# Design review: an antibody Fv against a DUF982 domain-containing protein

## The starting design

The starting design was an antibody Fv modelled against a DUF982 domain-containing protein from the Rhizobium/Agrobacterium group.

Target sequence: MTEIIRINLRTRWEDPVRVIAADERIDTIVGPGDALAFLVTRWRGLKGPSYKIARKSCQDALRGHVGTALSRAHFITACLDADILE

Starting design: VH: EVQLQQSGTVLARPGTSVKMSCKASGYTFTRYSIHWVKQRPGQGLEWIGSIYPRSGRTNYKQKFKGKAKLTAVTSASTAYMEVNSLTNEDSAVYYCTRLGPDEQSPYWGQGTLVTVSA VL: DIQMTQTTSSLSASLGDRVTIGCRASQDIFTILNWYQQKPDGAVRLLIYYSNNLQSGVPSRFSGSGSGTHFSLTISNLEQEDIGTYFCHQRVQYSITFGSGTKLEIK

Folding the sequences together gives this model.
């Protein structure tokens, strides 16, 4: 029996997360899709445990496997450890 | 081998300031935040604040804003904390650390004992 | 700030015992809770990160559980080297807070 996995790339957090990008611009990350894109393509910190957990958490939130609030908390913690949270 | 070497014991009078150091070695100093933690005798650990050496960005626990000042000199791989207007409540051991869940081996300095007495 | 509460300030236990140390957060911190051990000489090491992940090099007799606001650290088969003070710690915001600590002594 194959489960249908639904992905909603427009899924949003109640509050966005503001981060400092590599060029010192402030990026506004509005949900787990934005967060995953940032983690994959624009991440300049170490890829330690908090990064890996945030990446998986955001993927799982897009698939509906975890709550979006959890993905936001994991992303914030990764950003805190990388010192890029505004 | 990663080391955080802290400056020695300080005996200070009330109303003065103390500046203590935390010299890092064995890793790229600018890539990790340095956190400062206070521990009074027989008490728990209390976070003071952090500094990210590359940018100089600091974050402080509210009660320590204006009381502690964190700086870093990247060319010397050294972080500093200055505590002003000393009182008996400031007598404690102060630790510097690479604190955080992303540290494969979080490293703590040996602590700096500060004793404030009249 | 998020308050971290450890209601038990000290525990006495015998070698080989199973002990459980609790920690409570004043608000939901999900699973983002770490456990630290401070040895009598002051040395501190990380034991558990994100509630239940064992840090490399830490004996498997240590384990953690919990989410939301209630967390526990369990030490099975207590050994002499486990003497020390155990702190919980949250990192869901820049302002880091620790629990008051639970001192573990051997009878």
């Amino acid at each position: 029996m194959t489960e249908i996995i639904r992905i909603n790339l427009r899924t949003r957090w109640e509050d966005p997360v503001r981060v400092i990008a590599a060029d010192e611009r402030i990026d506004t990350i509005v949900g787990p899709g934005d967060a995953l894109a940032f983690l994959v393509t624009r991440w300049r910190g170490l890829k330690g445990p908090s990064y890996k957990i945030a990446r998986k958490s955001c993927q799982d939130a897009l698939r509906g496997h975890v709550g979006t609030a959890l993905s936001r908390a994991h992303f914030i913690t990764a950003c805190l450890d990388a010192d890029i949270l505004e | 081998e990663v080391q955080l070497q802290q400056s020695g014991t300080v005996l200070a009078r009330p109303g003065t300031s103390v500046k203590m150091s935390c010299k890092a070695s064995g890793y790229t100093f600018t890539r990790y935040s340095i956190h400062w933690v206070k521990q009074r005798p027989g008490q728990g650990l209390e976070w003071i604040g952090s500094i990210y050496p590359r940018s100089g960005r600091t974050n402080y626990k509210q009660k320590f804003k204006g009381k502690a000042k964190l700086t870093a000199v990247t060319s010397a791989s050294t972080a500093y904390m200055e505590v002003n207007s000393l009182t008996n409540e400031d007598s404690a051991v102060y630790y510097c650390t690479r604190l955080g869940p992303d540290e494969q081996s979080p490293y703590w300095g040996q602590g700096t004992l500060v004793t404030v007495s009249a | 700030d998020i308050q971290m509460t450890q209601t038990t300030s000290s525990l006495s236990a015998s070698l080989g015992d199973r002990v459980t140390i609790g920690c409570r957060a004043s608000q939901d911190i999900f699973t983002i809770l770490n456990w630290y051990q401070q040895k009598p000489d002051g040395a501190v090491r990380l034991l558990i990160y994100y509630s239940n992940n064992l840090q490399s090099g830490v004996p498997s007799r240590f384990s953690g559980s919990g989410s939301g606001t209630h967390f526990s650290l369990t030490i099975s088969n207590l050994e002499q080297e486990d003497i020390g003070t155990y702190f919980c710690h949250q990192r869901v915001q820049y302002s880091i807070t620790f629990g008051s600590g639970t001192k573990l002594e051997i009878k």

Every structure and effect described here is a model's prediction, and none was tested by experiment. Numbering is sequential along each chain; binder residues are labelled heavy or light, and unlabelled ones belong to the target.

The light chain lay mainly across the target's helices. Light F30 and I32 covered the stretch from A69 to T77, light Y50 met S50 and I53, and light R91 and Y94 converged on L80. The heavy chain addressed mostly loops, with heavy R31 and Y32 against L46, heavy D102 beside G48 to S50, and heavy Y52 and R57 at D83.

Each design was made from the incumbent, the best design so far, and compared with it.

## Light Y50L/Y94N

Light Y50, in CDR-L2, rested against the target's S50 and I53, and light Y94, in CDR-L3, against L80 and L85. Predicted affinity after Y50L/Y94N was sharply reduced. The model could not place the binder reliably. Both replacements removed an aromatic ring from partly hydrophobic surroundings, and either may have been responsible.

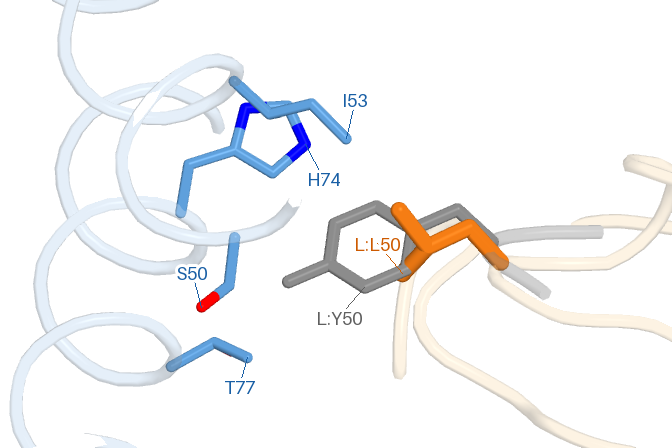
Light Y50L near target S50, I53, H74 and T77, with the old side chain gray, the new one orange and target residues blue. Dashes in these pictures mark polar contacts in a single prediction; the text goes by what most predictions agree on, which may be fewer bonds.

## Light F30W/Y50R

Light F30, in CDR-L1, covered A69, L70 and A73, while light Y50 lay on S50 and I53. Per the model, F30W/Y50R probably lowered affinity a great deal. No dependable binding arrangement emerged. Tryptophan may have crowded the helix, or the charged arginine may have been a poor neighbor for I53.

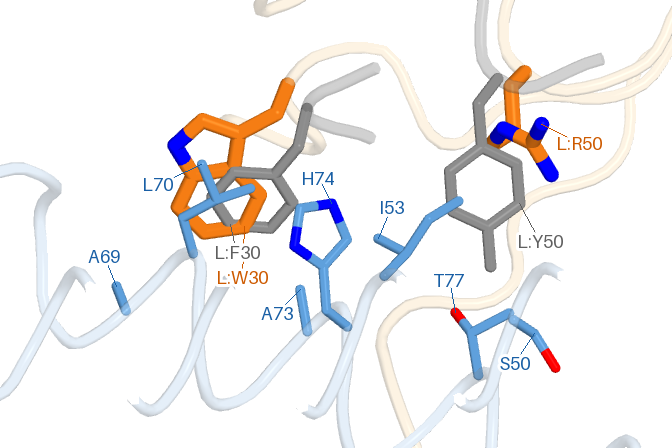
Light F30W/Y50R with target S50, I53, A69, L70 and A73.

## Heavy D102E/light R91V

Heavy D102, in CDR-H3, touched G48 and P49, hydrogen-bonded to S50 and sat near the like-charged D81. Light R91, in CDR-L3, formed a salt bridge with D81, leaned on L80 and hydrogen-bonded to T77 and the L80 backbone. With D102E/R91V, affinity was expected to fall steeply. The docking became uncertain, plausibly because the pair removed the positive partner of D81 while lengthening an acid beside it.

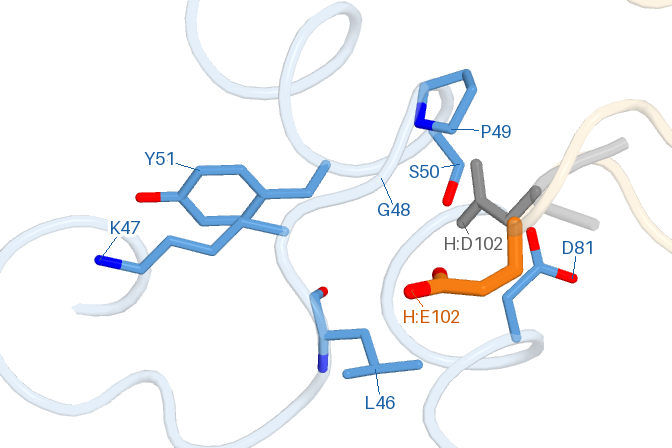
Heavy D102E with target G48, P49, S50 and D81.

## Heavy Y52L/light F30G

Heavy Y52, in CDR-H2, lay against D83, and light F30 against A69, L70 and A73. Modelled binding with Y52L/F30G worsened. The binder shifted, heavy L52 made no consistent contact, and light G30 only grazed L70 and H74. Light Q93 reached I76, but heavy Y32 left L46 and light I32 left A73. The lost rings may have helped seat the binder, though their separate roles were unresolved.

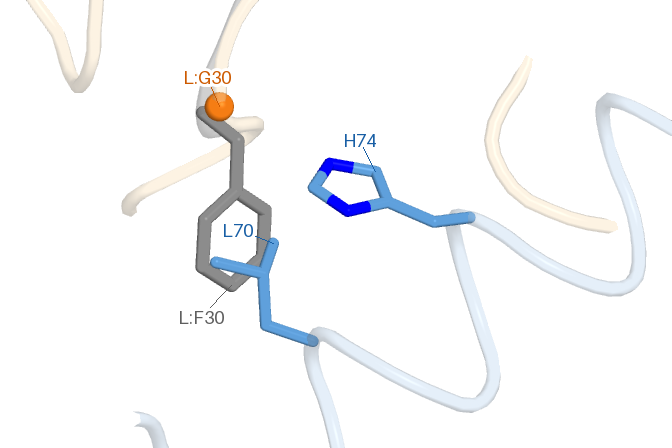
Light F30G with target L70 and H74, the earlier binder overlaid on the new pose.

## Heavy D102S/light Y49W

Heavy D102 touched G48 and P49 and hydrogen-bonded to S50, while light Y49, a framework residue, just brushed P49. When introduced into this binder, D102S/Y49W had little predicted effect on binding. Heavy S102 hydrogen-bonded to D81 instead, and light W49 spread over P49 and I53, while light Y50 lost touch with S50. Gains and losses may have cancelled, and the incumbent stayed.

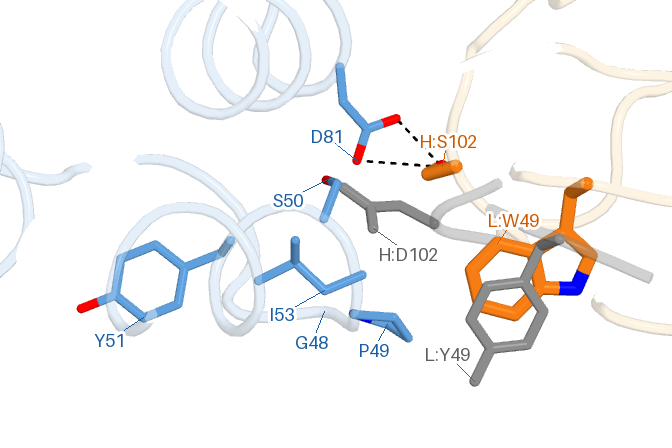
Heavy D102S/light Y49W with target P49, S50, I53 and D81.

## Heavy S33P/light Y50S

Heavy S33, in CDR-H1, was at the fringe of D83, and light Y50 rested on S50 and I53. Computed affinity after S33P/Y50S was greatly reduced. The model found no convincing placement. Serine could hardly cover the surface that tyrosine had, but proline may also have distorted the heavy-chain loop.

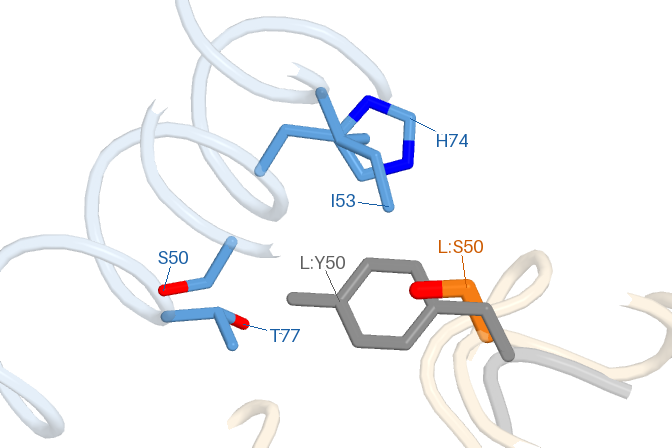
Light Y50S with target S50, I53, H74 and T77.

## Heavy R57F/light Y50W

Heavy R57, in CDR-H2, lay against I20, formed a salt bridge with D83 and hydrogen-bonded to the L85 backbone; light Y50 contacted S50 and I53. Per the model, R57F/Y50W probably weakened binding severely. The complex was no longer well defined. Phenylalanine could supply none of arginine's polar bonds, and tryptophan may have fitted the tyrosine's site poorly.

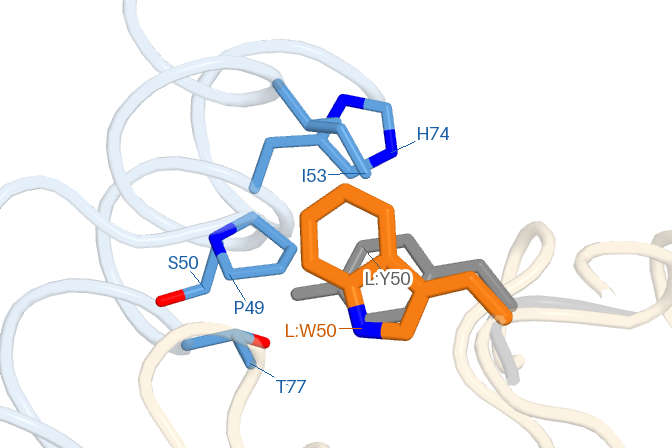
Light Y50W with target P49, S50, I53, H74 and T77, overlaid on the earlier pose.

## Heavy R31S

Heavy R31, in CDR-H1, leaned on L46. With R31S, affinity was expected to hold about steady. The serine made no lasting contact, heavy D102 lost its hydrogen bonds to S50, and heavy E103 settled against P49. The arginine's contact therefore seemed dispensable, but the replacement was not kept.

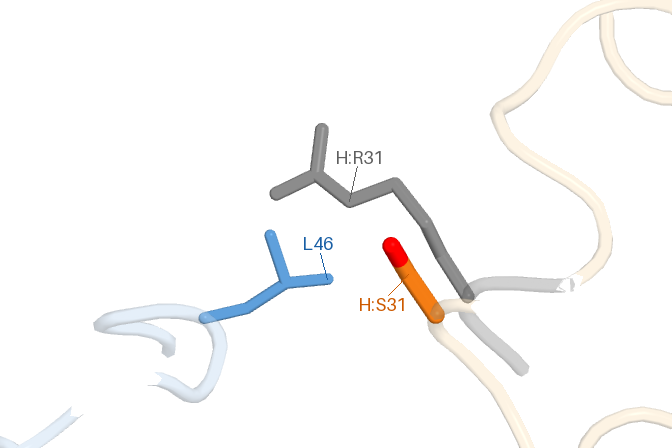
Heavy R31S beside target L46.

## Heavy G100Y

Heavy G100, in CDR-H3, had no regular contact with the target. Predicted binding with G100Y improved, and this design became the incumbent. The new ring lay against D81, while heavy S55 gained a hydrogen bond to D83 and light T31 one to H74. Heavy D102 lost its bonds to S50 but also its unfavorable closeness to D81. The tyrosine probably filled unused space and may have eased that repulsion.

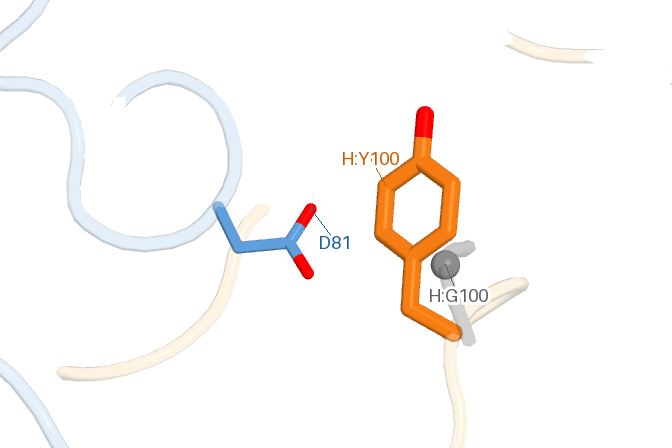
Heavy G100Y beside target D81.

## Heavy S55D/R57E

Heavy S55, in CDR-H2, now hydrogen-bonded to D83, and heavy R57 bound D83 and the L85 backbone. When introduced into this binder, S55D/R57E was predicted to impair binding badly. No trustworthy pose remained. Repulsion was the likely cause, since acids had replaced a donor and a positive charge beside the acidic D83.

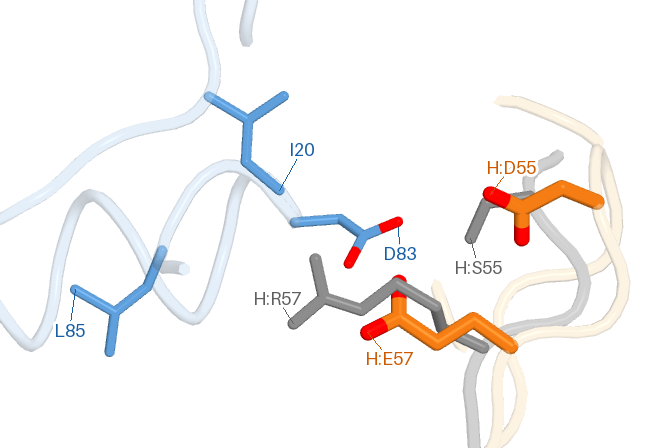
Heavy S55D/R57E with target I20, D83 and L85, overlaid on the earlier pose.

## Heavy R31K/Y52N

Heavy R31 touched L46, and heavy Y52 pressed against D83. Modelled affinity after R31K/Y52N was improved, and both replacements entered the incumbent. Heavy K31 only skimmed L46, whereas heavy N52 stayed against D83 and hydrogen-bonded to it. Heavy R57 gained a bond to the D83 backbone and light R91 engaged T77, although heavy S55 and light T31 lost their recent hydrogen bonds. A compact, neutral donor plausibly suited the aspartate, but the asparagine was not tested alone.

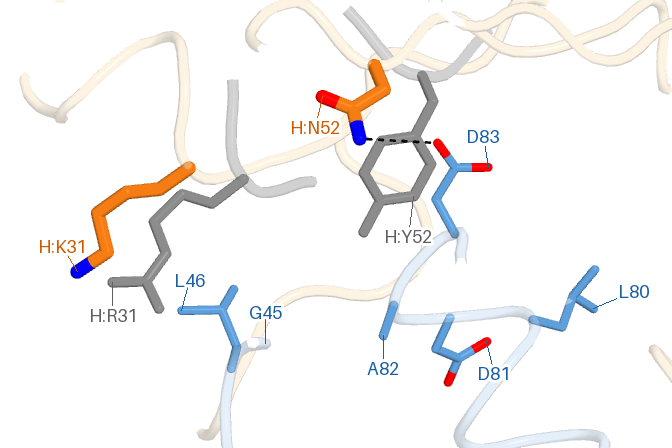
Heavy R31K/Y52N with target L46, D81 and D83.

## Heavy N52D/N59T

Heavy N52 and N59, both in CDR-H2, hydrogen-bonded to D83. Per the model, N52D/N59T probably cut affinity drastically. Heavy D52 remained against D83, now charge against like charge, and heavy T59 lost contact. A new bond from heavy S33 to D83 did not compensate. Since aspartate is about the size of asparagine, repulsion and lost donors were likelier explanations than crowding.

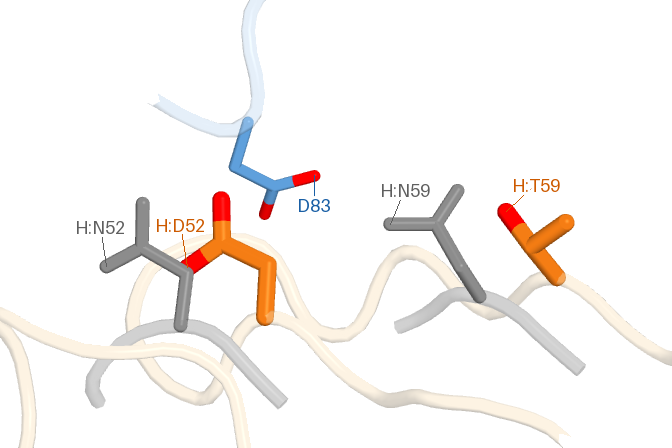
Heavy N52D/N59T around target D83.

## Heavy P101V/light Y94V

Heavy P101, in CDR-H3, lightly touched P49, and light Y94 now rested on L85. With P101V/Y94V, affinity was expected to rise, and the pair was carried forward. Heavy V101 still only brushed P49, but neighboring heavy Y100 gained contact with L46 and G48 and hydrogen-bonded to the G48 backbone. Light V94 sat against L80, which light I96 no longer touched, and heavy E103 lost a salt bridge with K52. Removing proline may have let the loop seat its tyrosine better, or valine may have suited the hydrophobic L80; neither was isolated.

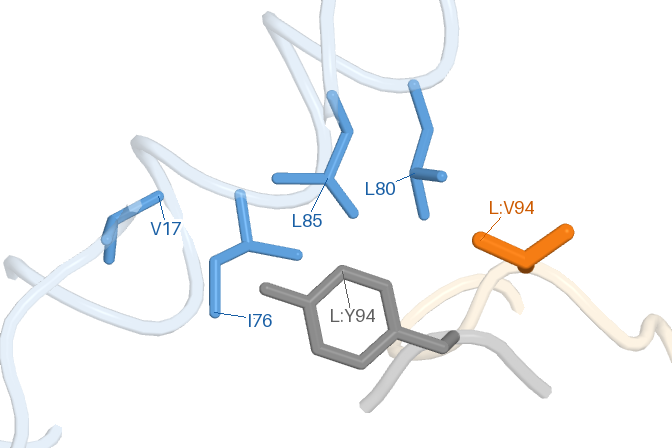
Light Y94V with target V17, I76, L80 and L85.

## Heavy R57V

Heavy R57 lay against I20 and D83, formed a salt bridge with D83 and hydrogen-bonded to the backbones of D83 and L85. Computed binding with R57V worsened greatly. Valine made no stable contact, and heavy Y100 stopped lying against G48, although heavy S33 picked up a bond to D83. This lone replacement suggested that the position needed arginine's reach, charge and hydrogen-bond donors.

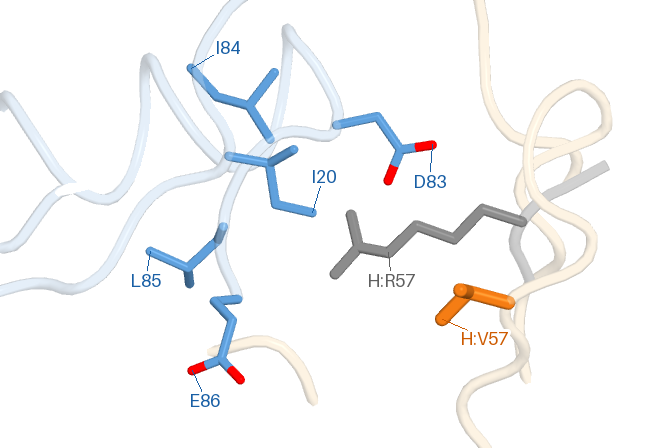
Heavy R57V with target I20, D83 and L85.

## Light Q93T

Light Q93, in CDR-L3, made only glancing contact with L80. When introduced into this binder, Q93T left predicted binding essentially unaffected. Threonine touched L80 just as faintly, suggesting a peripheral position, and the incumbent was retained.

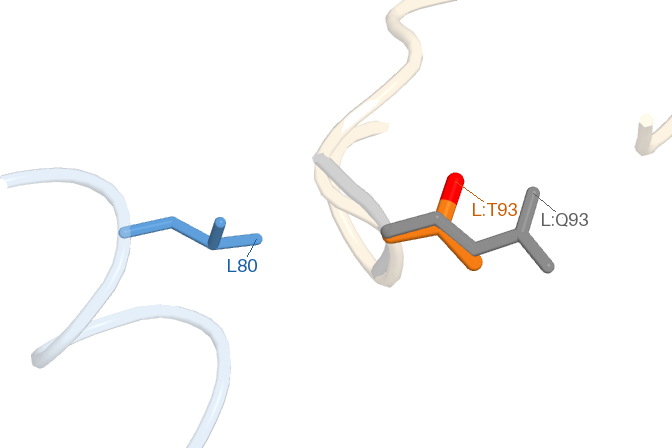
Light Q93T beside target L80.

## Heavy N52Y/light R91E

Heavy N52 hydrogen-bonded to D83, while light R91 engaged T77 and L80 and paired with D81. Predicted affinity after N52Y/R91E was much reduced. The model could not settle on a binding mode. Earlier designs had accommodated heavy Y52, so suspicion fell mainly on placing glutamate beside D81, though the reversion may have added to the loss.

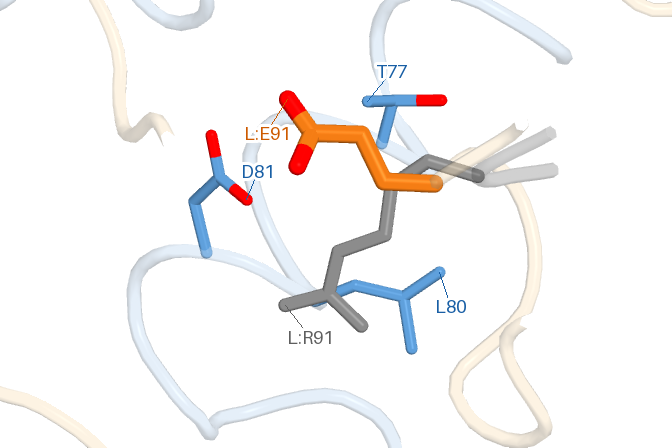
Light R91E with target T77, L80 and D81, overlaid on the earlier pose.

## Light T31N/R91H

Light T31, in CDR-L1, grazed H74, and light R91 held T77, L80 and D81. Per the model, T31N/R91H probably did not alter affinity much, and it was not adopted. Light N31 hydrogen-bonded to H74. Light H91 kept the main-chain bond to T77 and the contact with L80, and met D81 with a hydrogen bond in place of the salt bridge. A donor may thus have been enough there, unless the new H74 bond masked a loss.

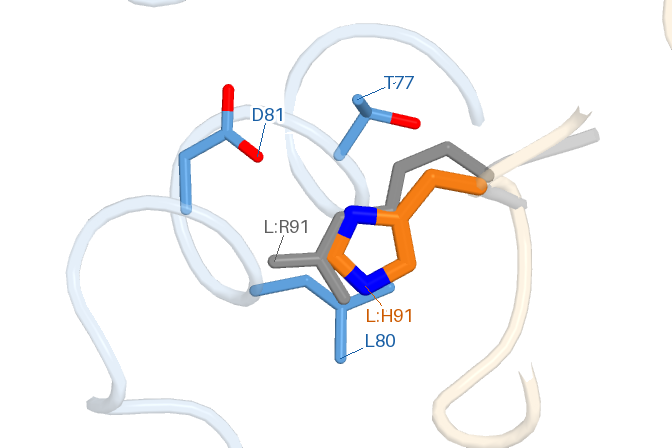
Light R91H with target T77, L80 and D81.

## Heavy R57Q/Y100S

Heavy R57 bound I20, D83 and L85, and heavy Y100 spanned L46, G48 and D81. With R57Q/Y100S, affinity was expected to drop substantially. Heavy Q57 found no consistent partner, and heavy S100 scarcely reached D81. New contacts from heavy S33 to D83, heavy D102 to L46 and light Y50 to T77 did not make up the difference. Losing the charge and losing the ring probably both mattered.

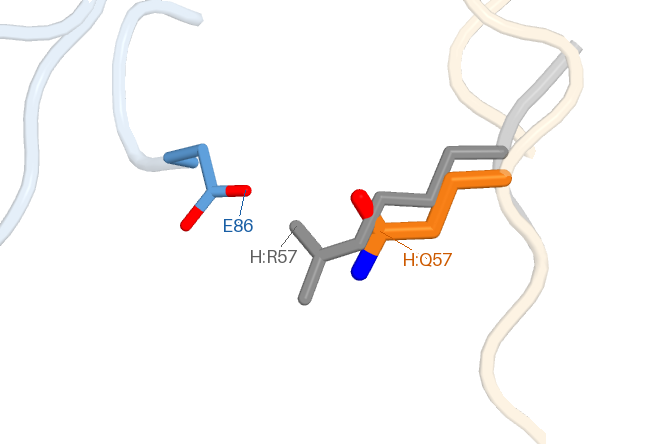
Heavy R57Q with target E86, the earlier binder overlaid on the new pose.

## The final design and what the target wants

The best design overall carried heavy R31K/Y52N/G100Y/P101V and light Y94V. It was predicted to bind far better than the start, with a confidently modelled interface.

Final design: VH: EVQLQQSGTVLARPGTSVKMSCKASGYTFTKYSIHWVKQRPGQGLEWIGSINPRSGRTNYKQKFKGKAKLTAVTSASTAYMEVNSLTNEDSAVYYCTRLYVDEQSPYWGQGTLVTVSA VL: DIQMTQTTSSLSASLGDRVTIGCRASQDIFTILNWYQQKPDGAVRLLIYYSNNLQSGVPSRFSGSGSGTHFSLTISNLEQEDIGTYFCHQRVQVSITFGSGTKLEIK

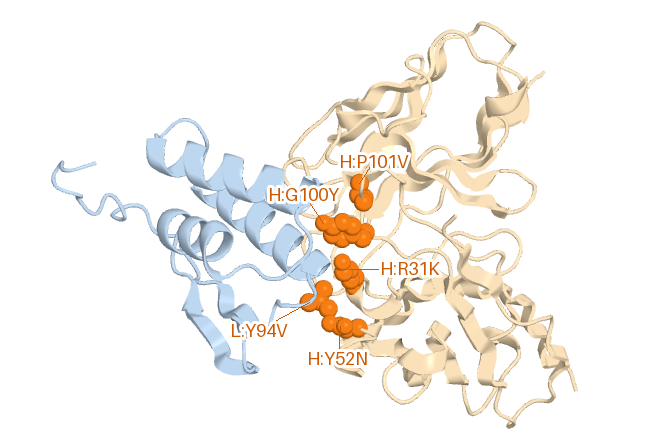
The whole final complex, with the target pale blue, the binder pale orange and side chains that differ from the start as orange spheres.

The predictions favored positive charge and hydrogen-bond donors facing the target's D81 and D83. Heavy 57 was best left as arginine, which reached I20, D83 and L85, and heavy 52 did well as a small, neutral asparagine. Light 91 favored arginine against D81, with histidine tolerated alongside light T31N. Every design that introduced an acid near these aspartates fared far worse, making that the clearest thing to avoid.

Elsewhere the predictions favored aromatic and hydrophobic cover. Heavy Y100 bridged L46, G48 and D81, heavy Y32 lay on L46, light F30 and I32 covered the helix from A69 to T77, and light V94 met L80. Light Y50, against S50, I53 and H74, was safest unchanged: every design replacing it lost a reliable pose, although each carried a second replacement. Light F30 merited similar caution on thinner evidence. Heavy 31 and light 93 appeared to offer the most freedom, and heavy 102 accepted serine alongside light Y49W.